Q: The target is the bacterial electron transport complex subunit RsxB: MSRKNKGKNKVTVYPDWCKGCGICVEFCPGKVLGLSLEGKAVVEREEDCIRCGFCELHCPDFAIVVSDKEPMENGLSEKDAETAPPKKKAGKGA

The starting antibody Fv, numbered sequentially along each chain, is: VH: QVQLQQSGPRLVRPSQTLSLTCAISGDSVNSDFTVWSWIRQSPSRGLEWLGRTPYFYSWTNKYAVSVESRITVNPDTSRNQFTLQLNSVTPEDTALYYCARRHYDYSSGDYFDYWGQGTLVTVSS VL: QSALTQPASVSGSPGQSITISCTGTSSEVRGYNYVHWYQQHPDKAPKVLLYEVSKRASGVSSRFSGSKSGNTASLTISGLQAEDQADYHCQSRGRNNEWVFGGGTKLTVL

A: Every structure and binding outcome here is a computed prediction, not a measurement.

Q: Is binding lower or higher after heavy R102S/Y104W?

A: Lower, as predicted. In the starting design, heavy Arg102 forms a salt bridge with target Glu26, while heavy Tyr104 lies against target Ile23, Phe27, Phe54 and His58. Serine cannot keep that charge pair, but the variant has no reliable pose to show which CDR-H3 mutation matters.

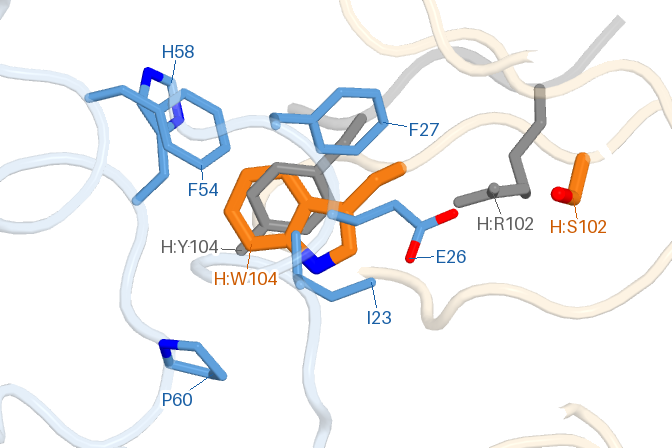
Heavy R102S/Y104W near target Glu26, Phe27 and His58, with old side chains gray, new ones orange and target residues blue. Each close-up shows one of several predicted models, with close polar atoms joined by dashes; the description keeps to bonds found in a majority of the models.

Q: Does heavy Y57R/Y104D lose or gain affinity relative to the start?

A: It is predicted to lose affinity. Heavy Tyr57 in CDR-H2 normally touches target Met1 and Pro29. Both mutations swap a ring for a charge beside largely nonpolar surface, a plausible cost, although the new contacts are uncertain.

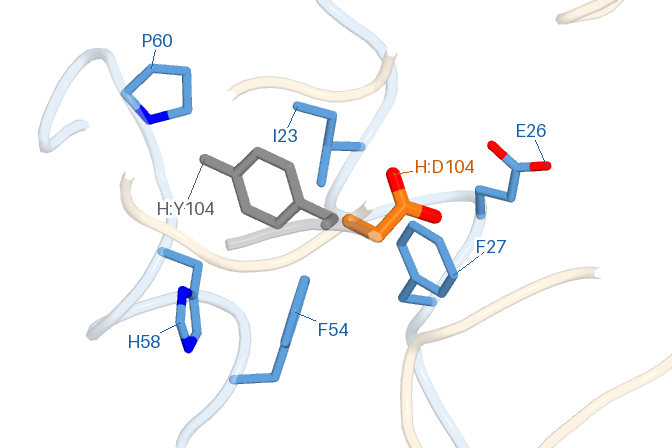
Heavy Y104D laid onto the earlier pose, near target Ile23, Phe27, Phe54 and His58.

Q: Is heavy Y106T with light R93L favourable or unfavourable?

A: Unfavourable in the prediction. Heavy Tyr106 rests on target Pro60, and light Arg93 in CDR-L3 bonds to the target's Cys21 backbone and pairs with its Glu26. Leucine can make neither polar interaction and threonine offers less surface, but no dependable pose confirms either explanation.

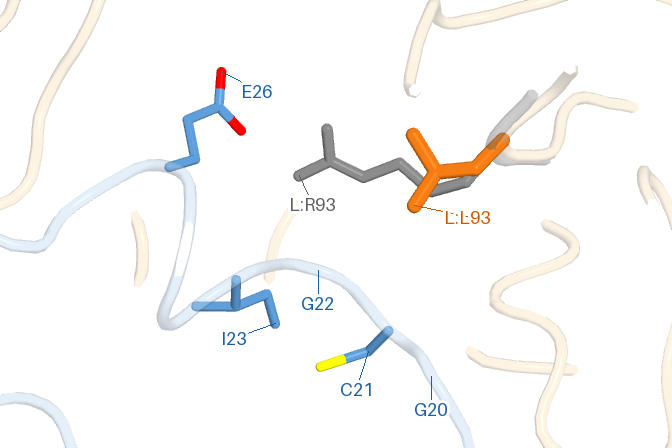
Light R93L laid onto the earlier pose, near target Cys21 and Glu26.

Q: Heavy R102I/Y106R binds about as well as the start. True or false?

A: False; it is expected to bind worse. The mutations remove a positive charge beside target Glu26 and add one where tyrosine meets target Pro60, which offers no countercharge. That may be a poor trade, though the variant cannot be placed with confidence.

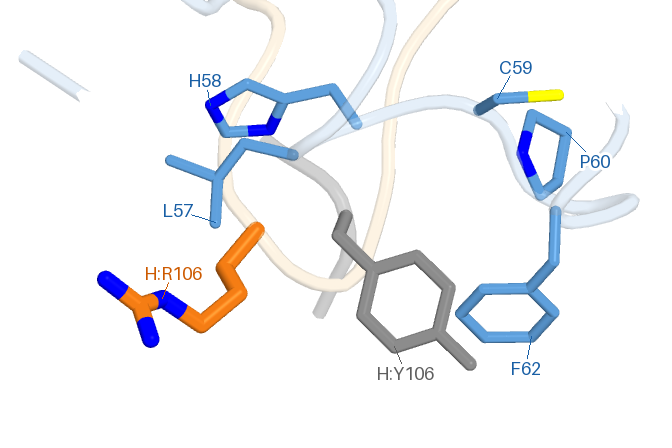
Heavy Y106R laid onto the earlier pose, near target Leu57, His58 and Pro60.

Q: Is binding lower or higher after heavy P54L?

A: Predicted binding is higher, and this becomes the baseline. The CDR-H2 proline has no steady target contact, whereas leucine reaches target Glu26 and Phe27. Heavy Phe56 also gains contact with target Phe27, heavy Arg52 bonds to the target's Glu26 backbone, and light Arg30 meets target Gly39. Leucine probably adds nonpolar packing while letting the loop settle differently.

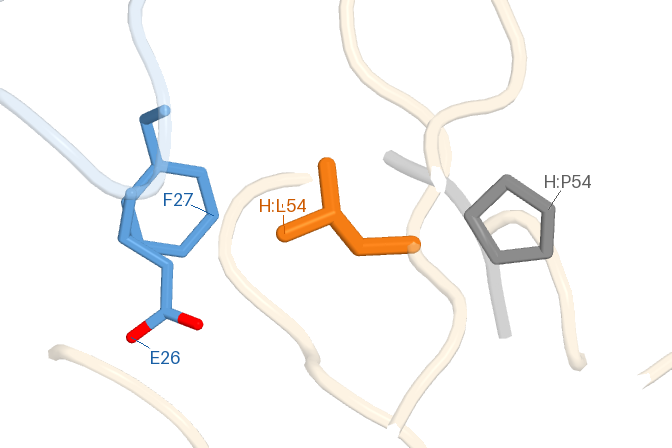
Heavy P54L beside target Glu26 and Phe27.

Q: Does light R95Y lose or gain affinity against that baseline?

A: Neither, by the prediction, so it is not kept. The CDR-L3 arginine makes no consistent contact, and tyrosine reaches target Leu37. An extra contact need not bring a gain.

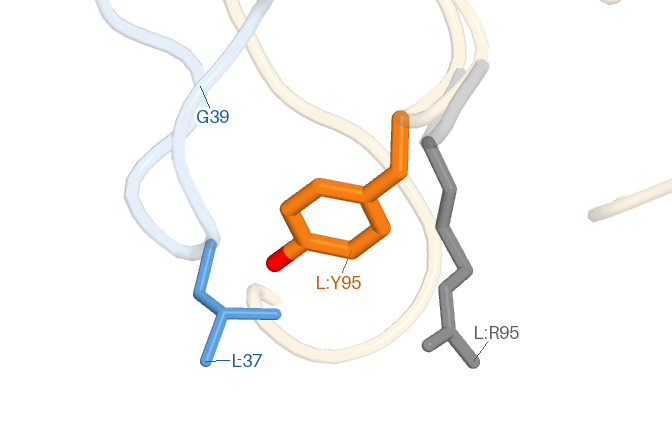
Light R95Y beside target Leu37 and Gly39.

Q: State whether heavy Y104S/D110V is favourable or unfavourable.

A: It is computed to be favourable, and both mutations carry forward. The pose shifts, and heavy Ser104 gives up much of the tyrosine's packing but touches target Phe27 and bonds through its backbone to target His58. Heavy Val110 meets target Ile23, as the aspartate does. Valine plausibly suits that nonpolar neighbour better, but neither mutation can be credited alone.

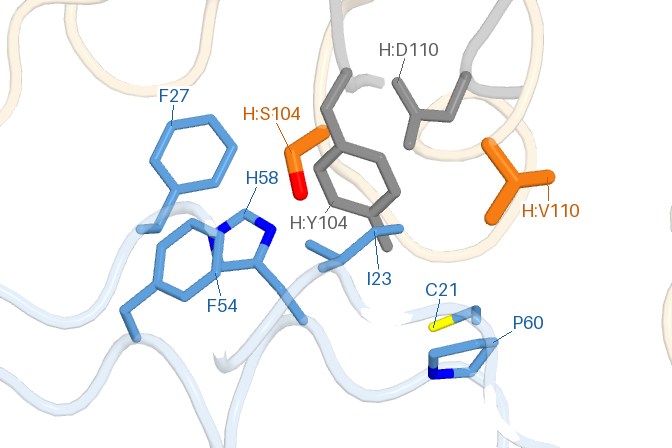
Heavy Y104S/D110V near target Ile23, Phe27 and His58.

Q: Heavy F33I/R102L and the baseline bind about equally. True or false?

A: False; modelled binding is worse. Heavy Phe33 in CDR-H1 sits against target Phe54 and His58, while isoleucine only grazes target Phe27 and His58. Heavy Leu102 loses the salt bridge to target Glu26 and scarcely reaches target Ile23. Either loss could contribute.

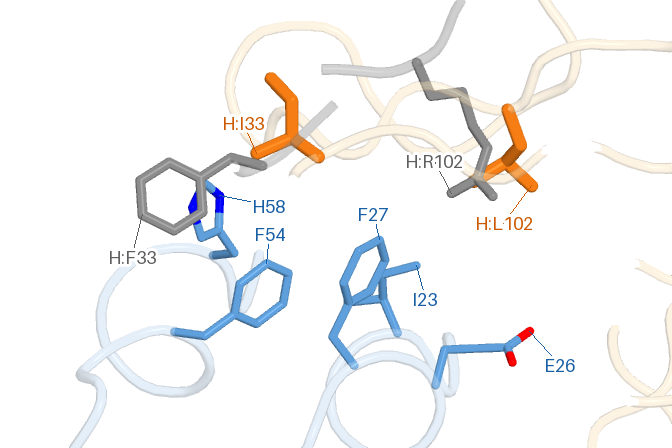
Heavy F33I/R102L near target Glu26, Phe54 and His58.

Q: Is binding lower or higher after heavy L54F with light G31Y?

A: Far lower, in the prediction. Heavy Leu54 fits against target Glu26 and Phe27, and light Gly31 in CDR-L1 just brushes target Lys19 and Glu38. Rings may crowd either site, but the variant yields no trustworthy pose to check.

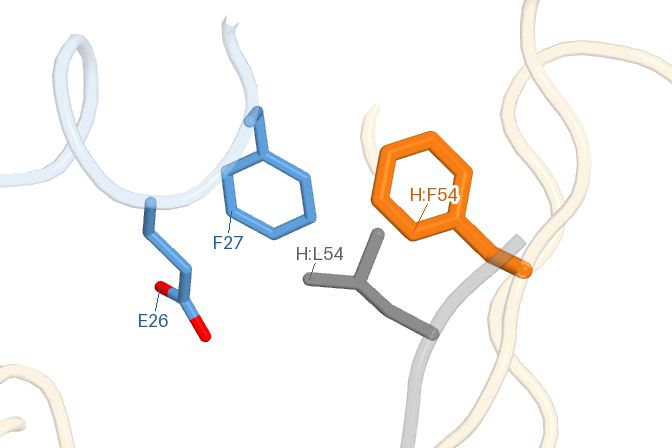
Heavy L54F beside target Glu26 and Phe27.

Q: Does heavy S58Y with light N33K lose or gain affinity?

A: It gains predicted affinity and becomes the baseline. Heavy Ser58 has no stable contact, while tyrosine lies against target Met1 and Pro29 and hydrogen-bonds to the latter's backbone. Light Lys33 keeps the asparagine's packing and backbone bond with target Lys19. Elsewhere, heavy Ser104 adds a bond to target His58, and heavy Ser108 reaches target Pro60. The tyrosine's contacts change more than the lysine's, but their contributions are not separated.

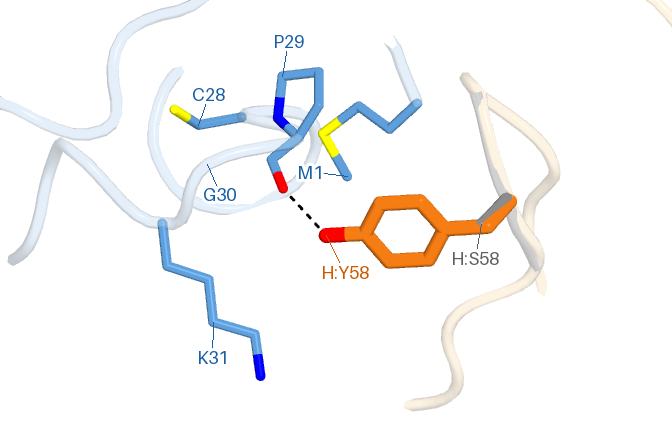
Heavy S58Y near target Met1 and Pro29.

Q: Is light K33Y favourable or unfavourable?

A: Neither; the prediction looks neutral, and lysine stays. Tyrosine preserves the packing and backbone-to-backbone bond with target Lys19, while some contacts elsewhere are exchanged. Asparagine, lysine and tyrosine all make that bond, which may explain the tolerance.

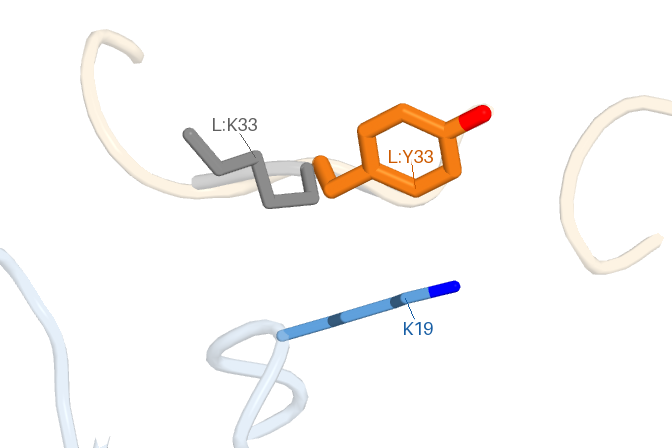
Light K33Y beside target Lys19.

Q: Heavy F56S/S104L binds about as well as the baseline. True or false?

A: False; it is predicted to bind far worse. Heavy Phe56 spans target Phe27, Pro29, Cys52 and Phe54, whereas serine keeps only Phe27, bonding to its backbone. Heavy Leu104 touches target Ile23, Phe54 and His58 but loses the hydrogen bonds to that histidine, and the pose moves. The new contacts apparently cannot replace the lost ring and bonds.

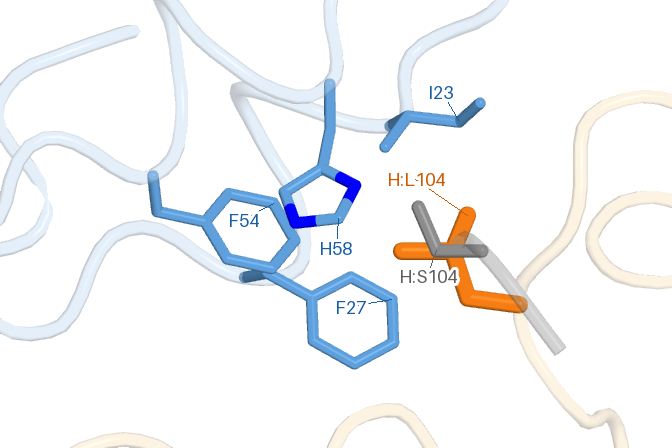
Heavy S104L near target Ile23, Phe54 and His58.

Q: Is binding lower or higher after heavy F33L?

A: Computed binding is lower. Leucine retains contact with target Phe54 but not target His58, which also loses a hydrogen bond with heavy Ser104. This single mutation suggests that a flat ring covers the patch better than a branched chain, consistent with the earlier isoleucine design.

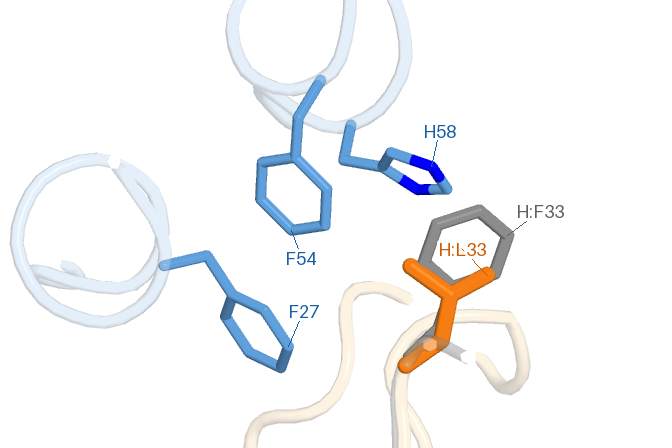
Heavy F33L near target Phe27, Phe54 and His58.

Q: Does heavy V35W with light Y32T lose or gain affinity?

A: It is expected to lose a great deal. In the baseline, heavy Val35 touches target Phe27, and light Tyr32 lies over target Gly20. Tryptophan may be too bulky for the first site and threonine too short for the second, though the variant's placement is unresolved.

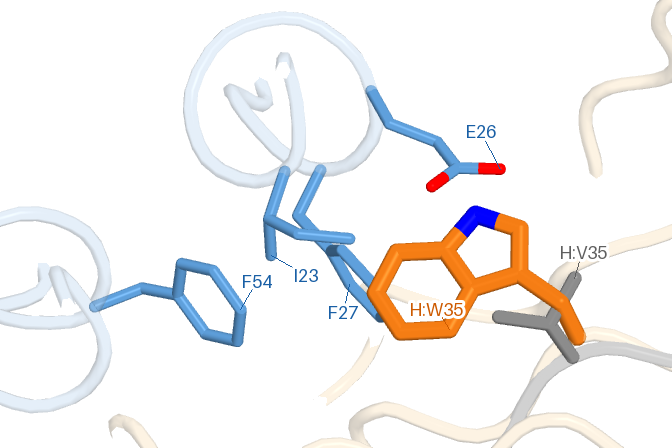
Heavy V35W laid onto the earlier pose, near target Ile23, Glu26 and Phe27.

Q: State whether heavy L54V is favourable or unfavourable.

A: Strongly unfavourable, as modelled. Valine still touches target Phe27 but no longer reaches target Glu26, and light Arg93 loses contact with target Leu35. Leucine's reach seems important, although these small changes hardly explain so large a drop.

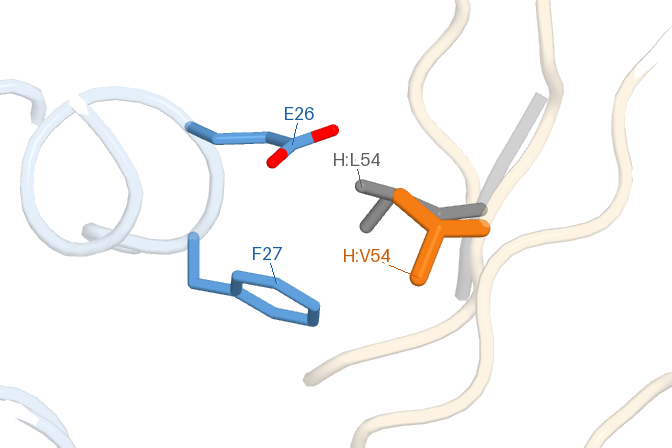
Heavy L54V beside target Glu26 and Phe27.

Q: Heavy L54H/Y58F and the baseline bind about equally. True or false?

A: False; predicted binding is far worse. Heavy His54 keeps target Phe27 but trades target Glu26 for target Phe54. Heavy Phe58 retains its packing and adds target Ile50, yet lacks the hydroxyl to bond with the target's Pro29 backbone. The pose shifts, taking heavy Phe56 off target Phe27 and Pro29. Either mutation could be responsible.

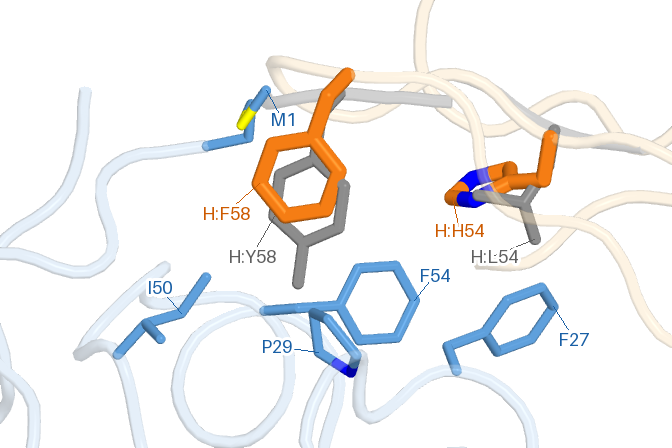
Heavy L54H/Y58F, with the old binder laid onto the new pose, near target Phe27, Pro29 and Phe54.

Q: Which design is best overall?

A: The one combining heavy P54L/S58Y/Y104S/D110V with light N33K. It is predicted to bind far better than the start, with moderate confidence in its interface.

Its sequence is: VH: QVQLQQSGPRLVRPSQTLSLTCAISGDSVNSDFTVWSWIRQSPSRGLEWLGRTLYFYYWTNKYAVSVESRITVNPDTSRNQFTLQLNSVTPEDTALYYCARRHSDYSSGVYFDYWGQGTLVTVSS VL: QSALTQPASVSGSPGQSITISCTGTSSEVRGYKYVHWYQQHPDKAPKVLLYEVSKRASGVSSRFSGSKSGNTASLTISGLQAEDQADYHCQSRGRNNEWVFGGGTKLTVL

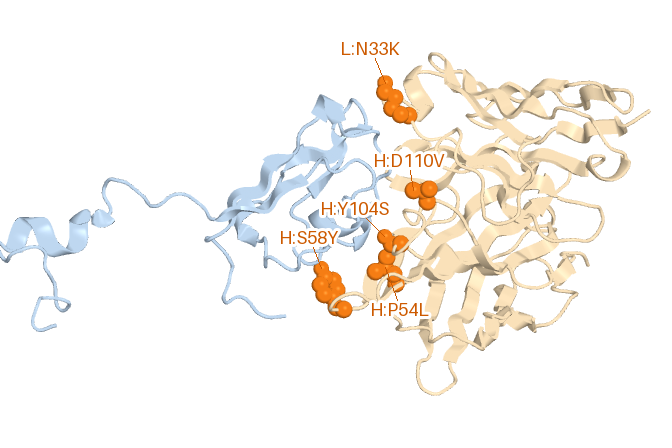
The final complex, with the target pale blue, the binder pale orange and side chains that differ from the start as orange spheres.

Q: What does this target want from a binder?

A: The predictions favour closely fitted nonpolar cover around target Phe27, Pro29 and Phe54. On the heavy chain, that means rings at Phe33, Phe56 and Tyr57, a compact Val35, and Tyr58 with its hydrogen-bonding hydroxyl. Heavy Leu54 has the clearest support, beating both proline and valine in single mutations.

In heavy CDR-H3, they favour Arg102 paired with target Glu26, which heavy Arg52 also engages, a small polar Ser104 at target His58, and Val110 against target Ile23. Light Lys33, Arg93 and Asn97 hydrogen-bond to the target backbone between Lys19 and Gly22, and light positions 33 and 95 tolerate tyrosine.

They disfavour removing the interface arginines, replacing the rings at heavy 33, 56 or 57, enlarging heavy Val35 or light Gly31, and departing from heavy Leu54. Except at heavy 33 and 54, those warnings rest on paired mutations and are less certain.